The target is a DUF1120 domain-containing protein from Chromobacterium.

Target sequence: MKYKSLLLVLGVAFSGVSQLASANSADLLITGKLVPPSCTPTLSGGAVIDYGDIQVSELGTNAATTLEDRKVSLTVTCLEDTALGIRITDARSESKPLLITEIPMPTNPAGSHAVAFSNNQTMGLGNDVAMGKLGVWWLRMEFGKLKATNKANDEVGETGKLLYSINNGVSWGETTTTPLDPHYGGNNVTTFAIKGKATNTPAVATVHEFPMVVAAALNIKGRLNVKDDTKLDGKGTFTIYYQ

Starting minibinder: MIKVKYDKELMNLTVTLPDGKKFNILAPELADYVVEPEDVEVTKYEDDYYIITVKGFKYPADPSEN

Structure prediction before any mutation:
Amino acid sequence: MKYKSLLLVLGVAFSGVSQLASANSADLLITGKLVPPSCTPTLSGGAVIDYGDIQVSELGTNAATTLEDRKVSLTVTCLEDTALGIRITDARSESKPLLITEIPMPTNPAGSHAVAFSNNQTMGLGNDVAMGKLGVWWLRMEFGKLKATNKANDEVGETGKLLYSINNGVSWGETTTTPLDPHYGGNNVTTFAIKGKATNTPAVATVHEFPMVVAAALNIKGRLNVKDDTKLDGKGTFTIYYQ
Amino acid sequence: MIKVKYDKELMNLTVTLPDGKKFNILAPELADYVVEPEDVEVTKYEDDYYIITVKGFKYPADPSEN
């Protein structure tokens, strides 16, 4: 009985109890998670522009047939305020008819927006069954509707200003080019960003809004072999480039 | 009257009109040229449609204002 009480008090102090004192240290765990930037791109209208049925009799004989403009907006939403750009790549680039030599674009840019004048602006619409190149599409940025909003709900984009980079965001220039030139010199990709308030610096925001107009032109009837229903098959891939 | 500047790092052509309208254009085709104001033709077709022609190259653009 006295040794039980002494064991309670002195069990830690005796040599036999020294085995009970083996826990003379404690571990502190330092933990956490390094999380990369996380933004989600969303295209309006379910990411589909559908021109429906187009009658072959409506195709031009001397000049490409322009299709009605369509609006599409890319919204990039981030978990935290992020500096970023976007890239637009043509998943049908092999189907793209070259301007002048393979598709005769209209010489009168009637309507509200410029017809593409450069192969740097155009993207492909796929092929017919005889590998005829169906046409081109291009994008116009609606500069006045560009918007970048930070987490505190401040507008941090400079009104109507778009930047581009040709060196992966190392340096940025302003662009007023319309339609956009998402590529240049063959395979080089242009990166675009909404301009922030600082000189030639992308906006730092949780919401980046890129409102655009899609335009397209179909090749002349004599360069196409459309005997059965032929699907327009354009595809643009919008990729986030984190600063 | 027209002012021009070419930035070789960005391959950027800047065109400034007498009224302060400004165009900024990625123009890799001009990298080996010396662009003078006399080389620049600005054509306005409709309210929102400009074409900048330089050395035979055509650059559609919307102006920015300063």

All structures and binding outcomes here are computed predictions, and none has been tested by experiment.

Step 1 makes two binder mutations, D48G and Y49F. Loop residue D48 has no steady partner, while Y49, on strand 5, rests against target P109 and A114. The way I see it, the pair is a loss for predicted binding. F49 shifts to target H113, F117 and T178, and binder N12 loses its hydrogen bond to target E174. The missing hydroxyl or a looser loop could be responsible. The starting design remains the incumbent, the best so far, on which each step builds.

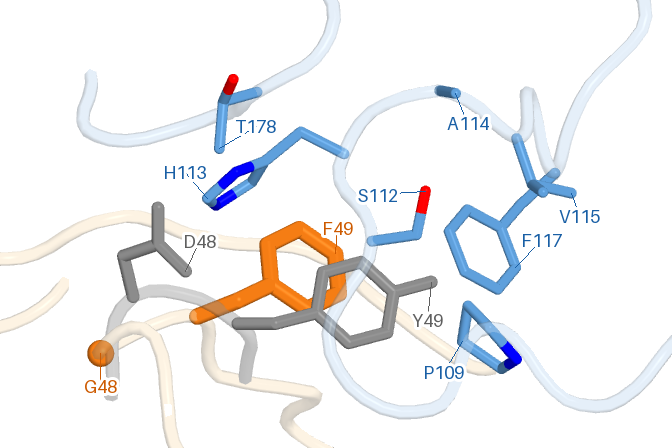
Y49F and D48G near target P109, A114 and F117, with old side chains gray, new ones orange and target residues blue. Only one of the repeated predictions is pictured each time, with dashes for its possible hydrogen bonds; the text goes by what most predictions agree on, which may be fewer bonds.

Step 2 tries S64D, at a loop position with no lasting target contact. Carrying S64D, the modelled complex appears far less stable than the incumbent. No reliable pose emerges, so contacts cannot explain this, though repulsion from nearby target E174 is plausible.

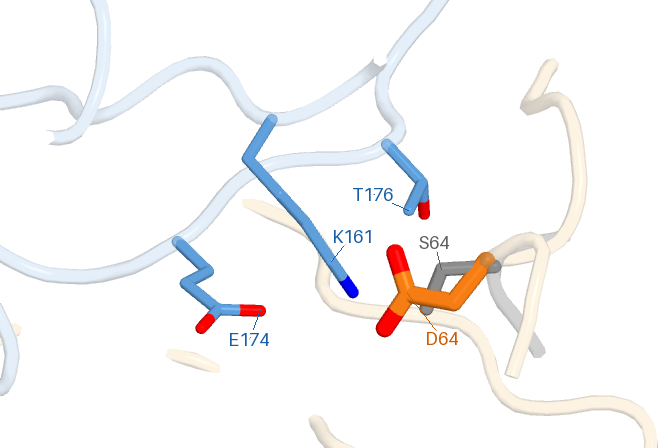
S64D with target K161, E174 and T176.

Step 3 is L10Q. This loop leucine lies against target S171, W172 and G173, and its backbone hydrogen-bonds to target Y164. Predicted binding trails the incumbent's by a wide margin. The binder cannot be placed with confidence, suggesting that polar glutamine is a poor substitute for leucine's nonpolar surface.

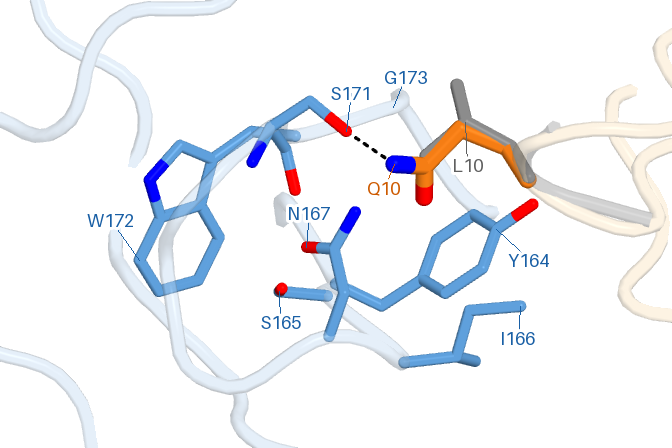
L10Q with target Y164, S171, W172 and G173.

Step 4 puts M11W on strand 2, where methionine touches target I166 and Y184. This binder is predicted to bind far worse than the incumbent. Its placement is uncertain, perhaps because a rigid indole cannot fit where flexible methionine does.

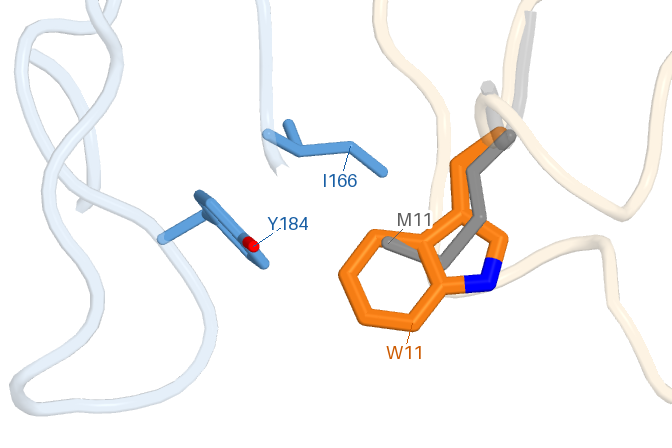
M11W laid onto the earlier design's pose, with target I166 and Y184.

Step 5 changes the unengaged loop aspartate alone, with D48N. Introducing it greatly increases predicted affinity. N48 only grazes target T178, but binder N12, A61 and D62 gain contacts with target Y164, T176 and F143, respectively. Removing the charge may let the binder settle better, since N48's own contact explains little. This variant becomes the incumbent.

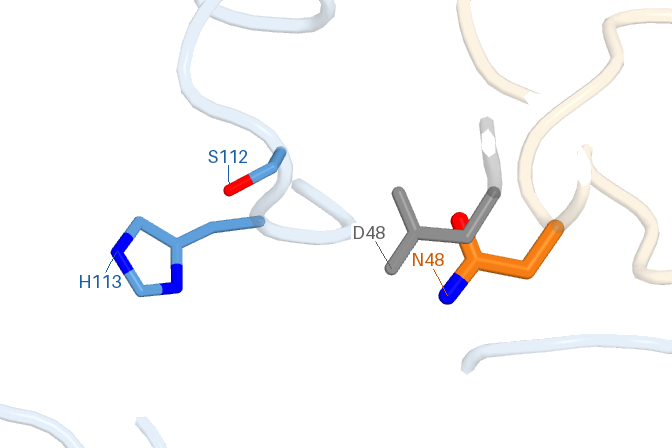
D48N with target S112 and H113.

Step 6 combines N24F and P60A. On strand 3, N24 touches target E174 and T175 and pairs backbones with T176. On strand 6, P60 touches target F117, T178 and P179. Once both mutations are in, affinity is expected to be much lower. F24 keeps the old contacts, while A60 retains F117 and a backbone bond to T178 but loses the other packing. That loss may matter, though neither mutation is isolated.

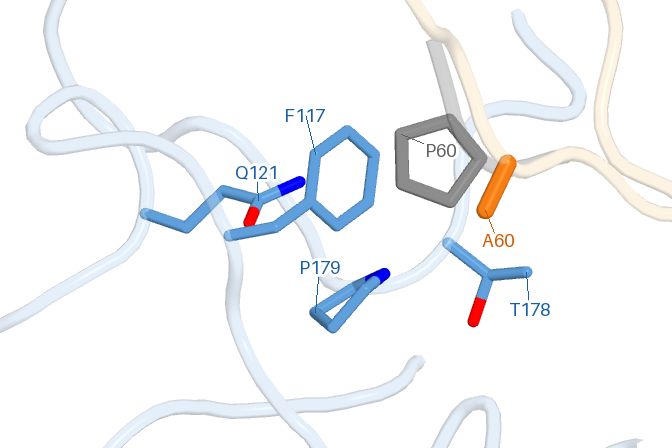
P60A with target F117, T178 and P179.

Step 7 makes N66F at the binder's C-terminus, which has no steady partner. I read the prediction as a large loss for binding. F66 reaches target T176, while binder D62 loses target F143 and T178, and binder N12 its packing against target Y164. The ring seems to make its contact at the expense of others.

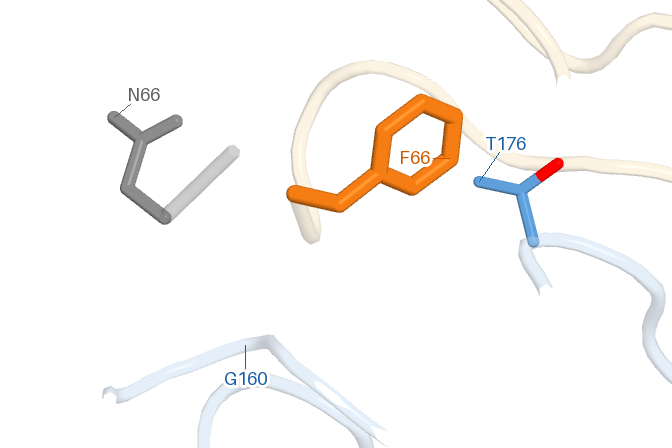
N66F with target G160 and T176, the old binder laid onto the new pose.

Step 8 pairs F23L and L26E on strand 3. F23 only brushes target T176, whereas L26 nestles among target Y164, I166 and Y184. With both mutations, the computed complex looks much less stable than the incumbent. No trustworthy pose results. Burying a carboxylate in a hydrophobic patch is the likely problem, although F23L may contribute.

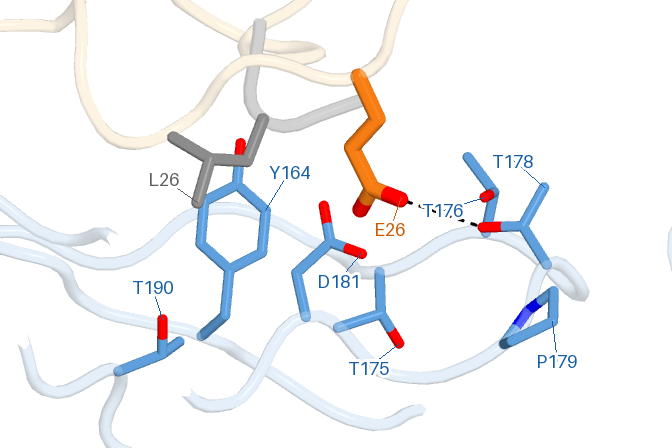
L26E with target Y164, T178 and D181.

Step 9 brings together N24F, A31Q and D62E. N24 lies along target E174 to T176. In the binder's loops, A31 has no partner, and D62 touches target F143 and T178 and pairs backbones with T176. Predicted binding surpasses the incumbent's. F24 keeps its predecessor's contacts and Q31 stays unengaged. E62 adds a backbone hydrogen bond to target T176, and binder S64 now bonds to target E174. These bonds may help, but the credit belongs to the set, and all three mutations carry forward.

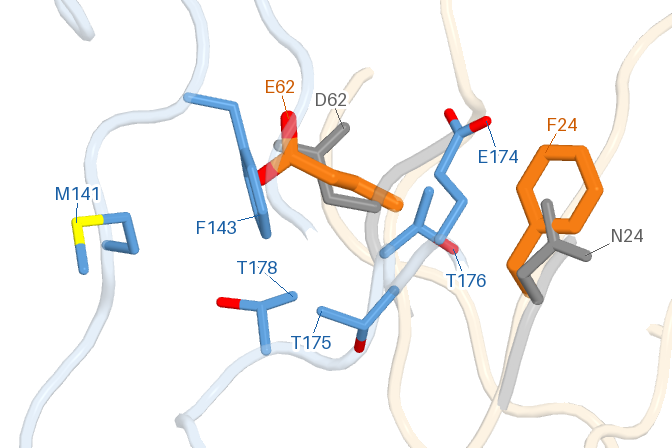
N24F and D62E with target F143, E174, T176 and T178.

Step 10 tests F24T, E46G and P60A. F24 covers target E174 and T175, E46 on strand 4 skims target G111 and S112, and P60 meets target F117, T178 and P179. In the prediction, this binder greatly underperforms the incumbent. T24 loses T175, A60 packs only against F117, and hydrogen bonds to target E174 and K161 disappear elsewhere. Shrinking three side chains together may remove too much support.

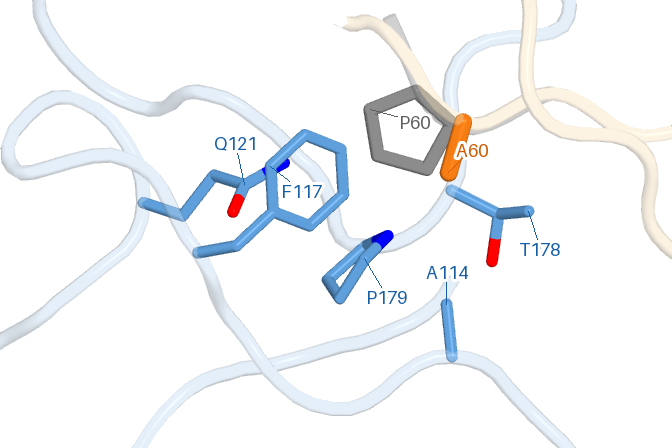
P60A with target A114, F117, T178 and P179.

Step 11 makes N12D, Y49W and P60A. N12, on strand 2, hydrogen-bonds to target Y164 and the E174 backbone. Y49 touches target P109 and A114 and bonds to the V115 backbone, while P60 sits as before. Introducing the trio sharply decreases predicted affinity. D12 loses the E174 bond, W49 moves to target N108 and G111 to H113, and A60 again packs less. Losing the amide and hydroxyl as hydrogen-bond donors is one possible cause.

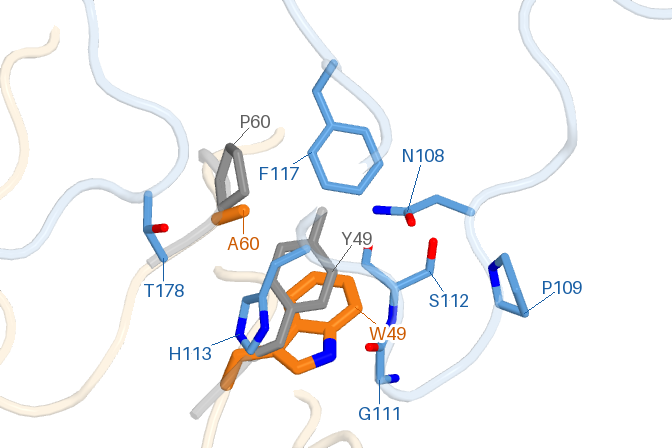
Y49W and P60A with target N108, H113, F117 and T178.

Step 12 is E62A, trimming the side chain that lies against target F143 and T178. With alanine in the sequence, expected affinity is far lower. The backbone bonds to target T176 survive but both packing contacts vanish, which suggests that backbone pairing alone is insufficient here.

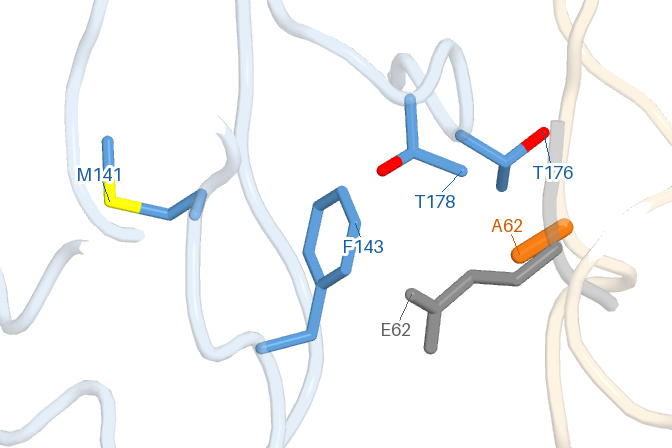
E62A with target F143, T176 and T178.

Step 13 tries F24Q and P60I, replacing the ring beside target E174 and T175 and the proline beside target F117, T178 and P179. As I see it, this is a large predicted loss for binding. Q24 loses T175, and I60 trades P179 for A114. Despite new hydrogen bonds elsewhere, binder E9, L26 and I51 lose target S171, Y184 and F117, respectively. The new polar contacts apparently fail to compensate.

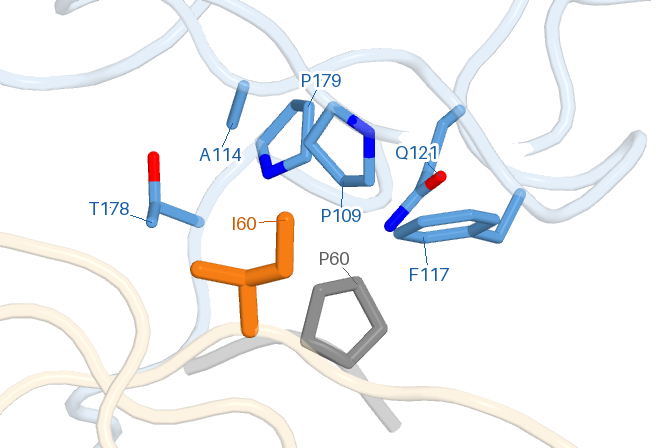
P60I with target A114, F117, T178 and P179.

Step 14 couples P60A with E65L. P60 has the same three partners, and loop residue E65 bonds through its backbone to target K161. Carrying both, the modelled complex appears more stable than the incumbent. A60 sheds packing as before, while L65 keeps the K161 bond and adds contact with target G160. Binder D47 also meets target S112. Leucine may offset a cost of alanine, but neither is tested alone. Both join the incumbent.

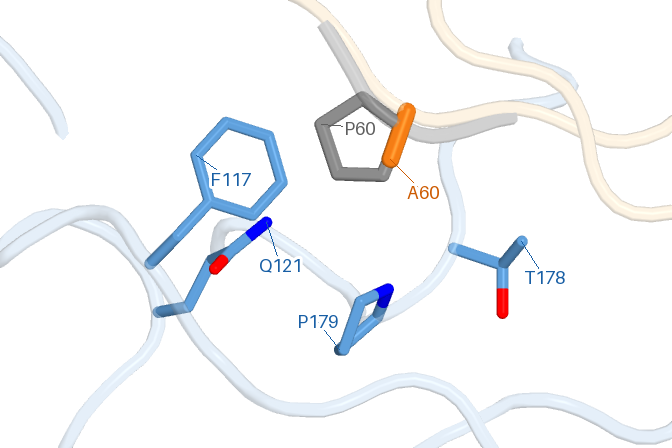
P60A with target F117, Q121, T178 and P179.

Step 15 is the reversion E62D, shortening the glutamate that engages target F143, T176 and T178. Predicted binding trails the incumbent's. D62 keeps the packing but loses the extra backbone bond to T176, and binder L65 loses its bond to target K161. Glutamate's length probably helps position this loop.

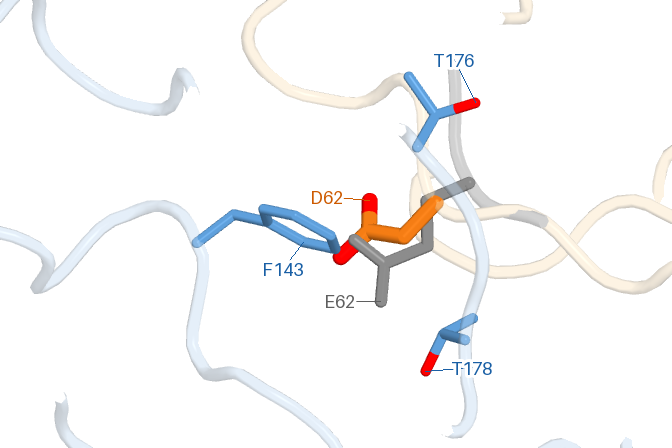
E62D with target F143, T176 and T178.

Step 16 combines F23L, F24W and Y49S. F23 grazes target T176, F24 leans on target E174, and Y49 now touches target A114 and T178. This binder falls far short of the incumbent in predicted binding. W24 gains target T175, but S49 makes only glancing contacts, and binder E9, M11 and I51 lose target S171, Y184 and F117, respectively. Removing the tyrosine ring is a reasonable suspect, though unproven.

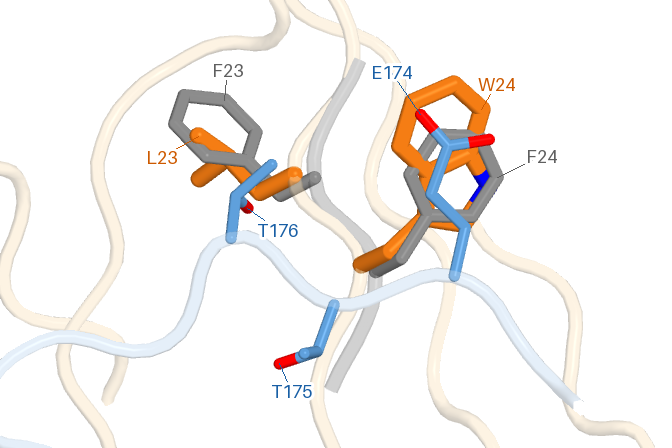
F24W and F23L with target E174, T175 and T176.

Step 17 makes Y59I on strand 6, where tyrosine only brushes target F117. Introducing it leaves predicted affinity about unchanged. I59 has no steady partner, and the few contacts that shift elsewhere have little net effect, suggesting a peripheral position. The incumbent stays.

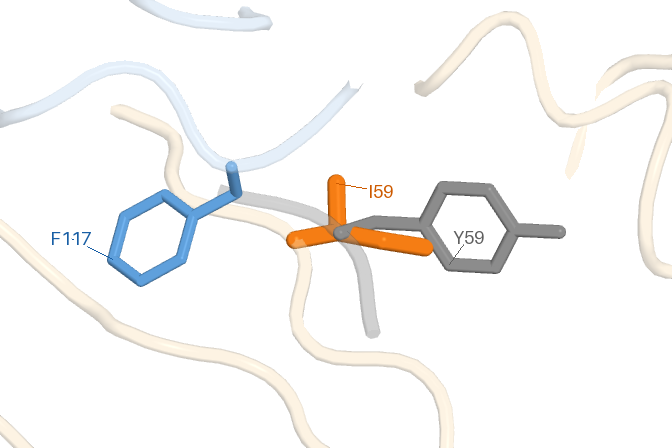
Y59I with target F117.

The best design overall carries N24F, A31Q, D48N, P60A, D62E and E65L. It is predicted to bind far better than the start, with a confidently modelled interface.

Final sequence: MIKVKYDKELMNLTVTLPDGKKFFILAPELQDYVVEPEDVEVTKYEDNYYIITVKGFKYAAEPSLN

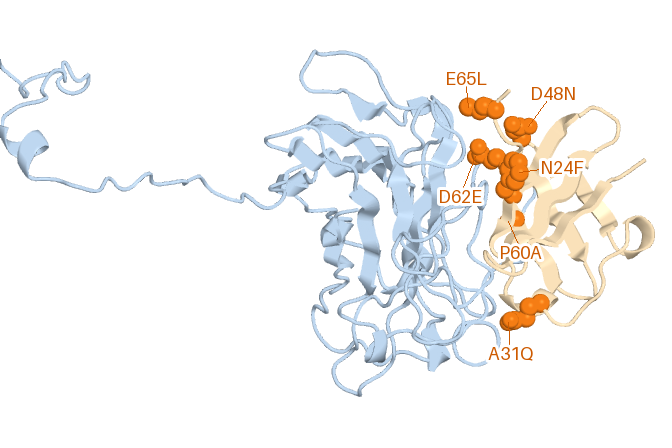
The final complex, with the target pale blue, the binder pale orange and side chains that differ from the start as orange spheres.

What does this target want? The predictions favor a binder whose backbone pairs with target T176 through positions 24 and 62, and with target T178 through position 60. Around those bonds they favor nonpolar side chains: binder L10 against target W172, M11 and L26 at the target's I166 and Y184 patch, and I51 against target F117. The best design also keeps the hydrogen-bonding amide of N12 and the tyrosine at 49, although changes to these are only tested in combination.

The clearest predicted preferences in the binder's loops are neutral asparagine over aspartate at 48, and glutamate over the shorter aspartate or alanine at 62. F24, Q31, A60 and L65 are supported only as parts of sets, and both N24F and P60A also appear in losing variants. The predictions argue against glutamine at 10, bulky aromatics at 11 or 66, and an acid at 64 or, probably, at 26.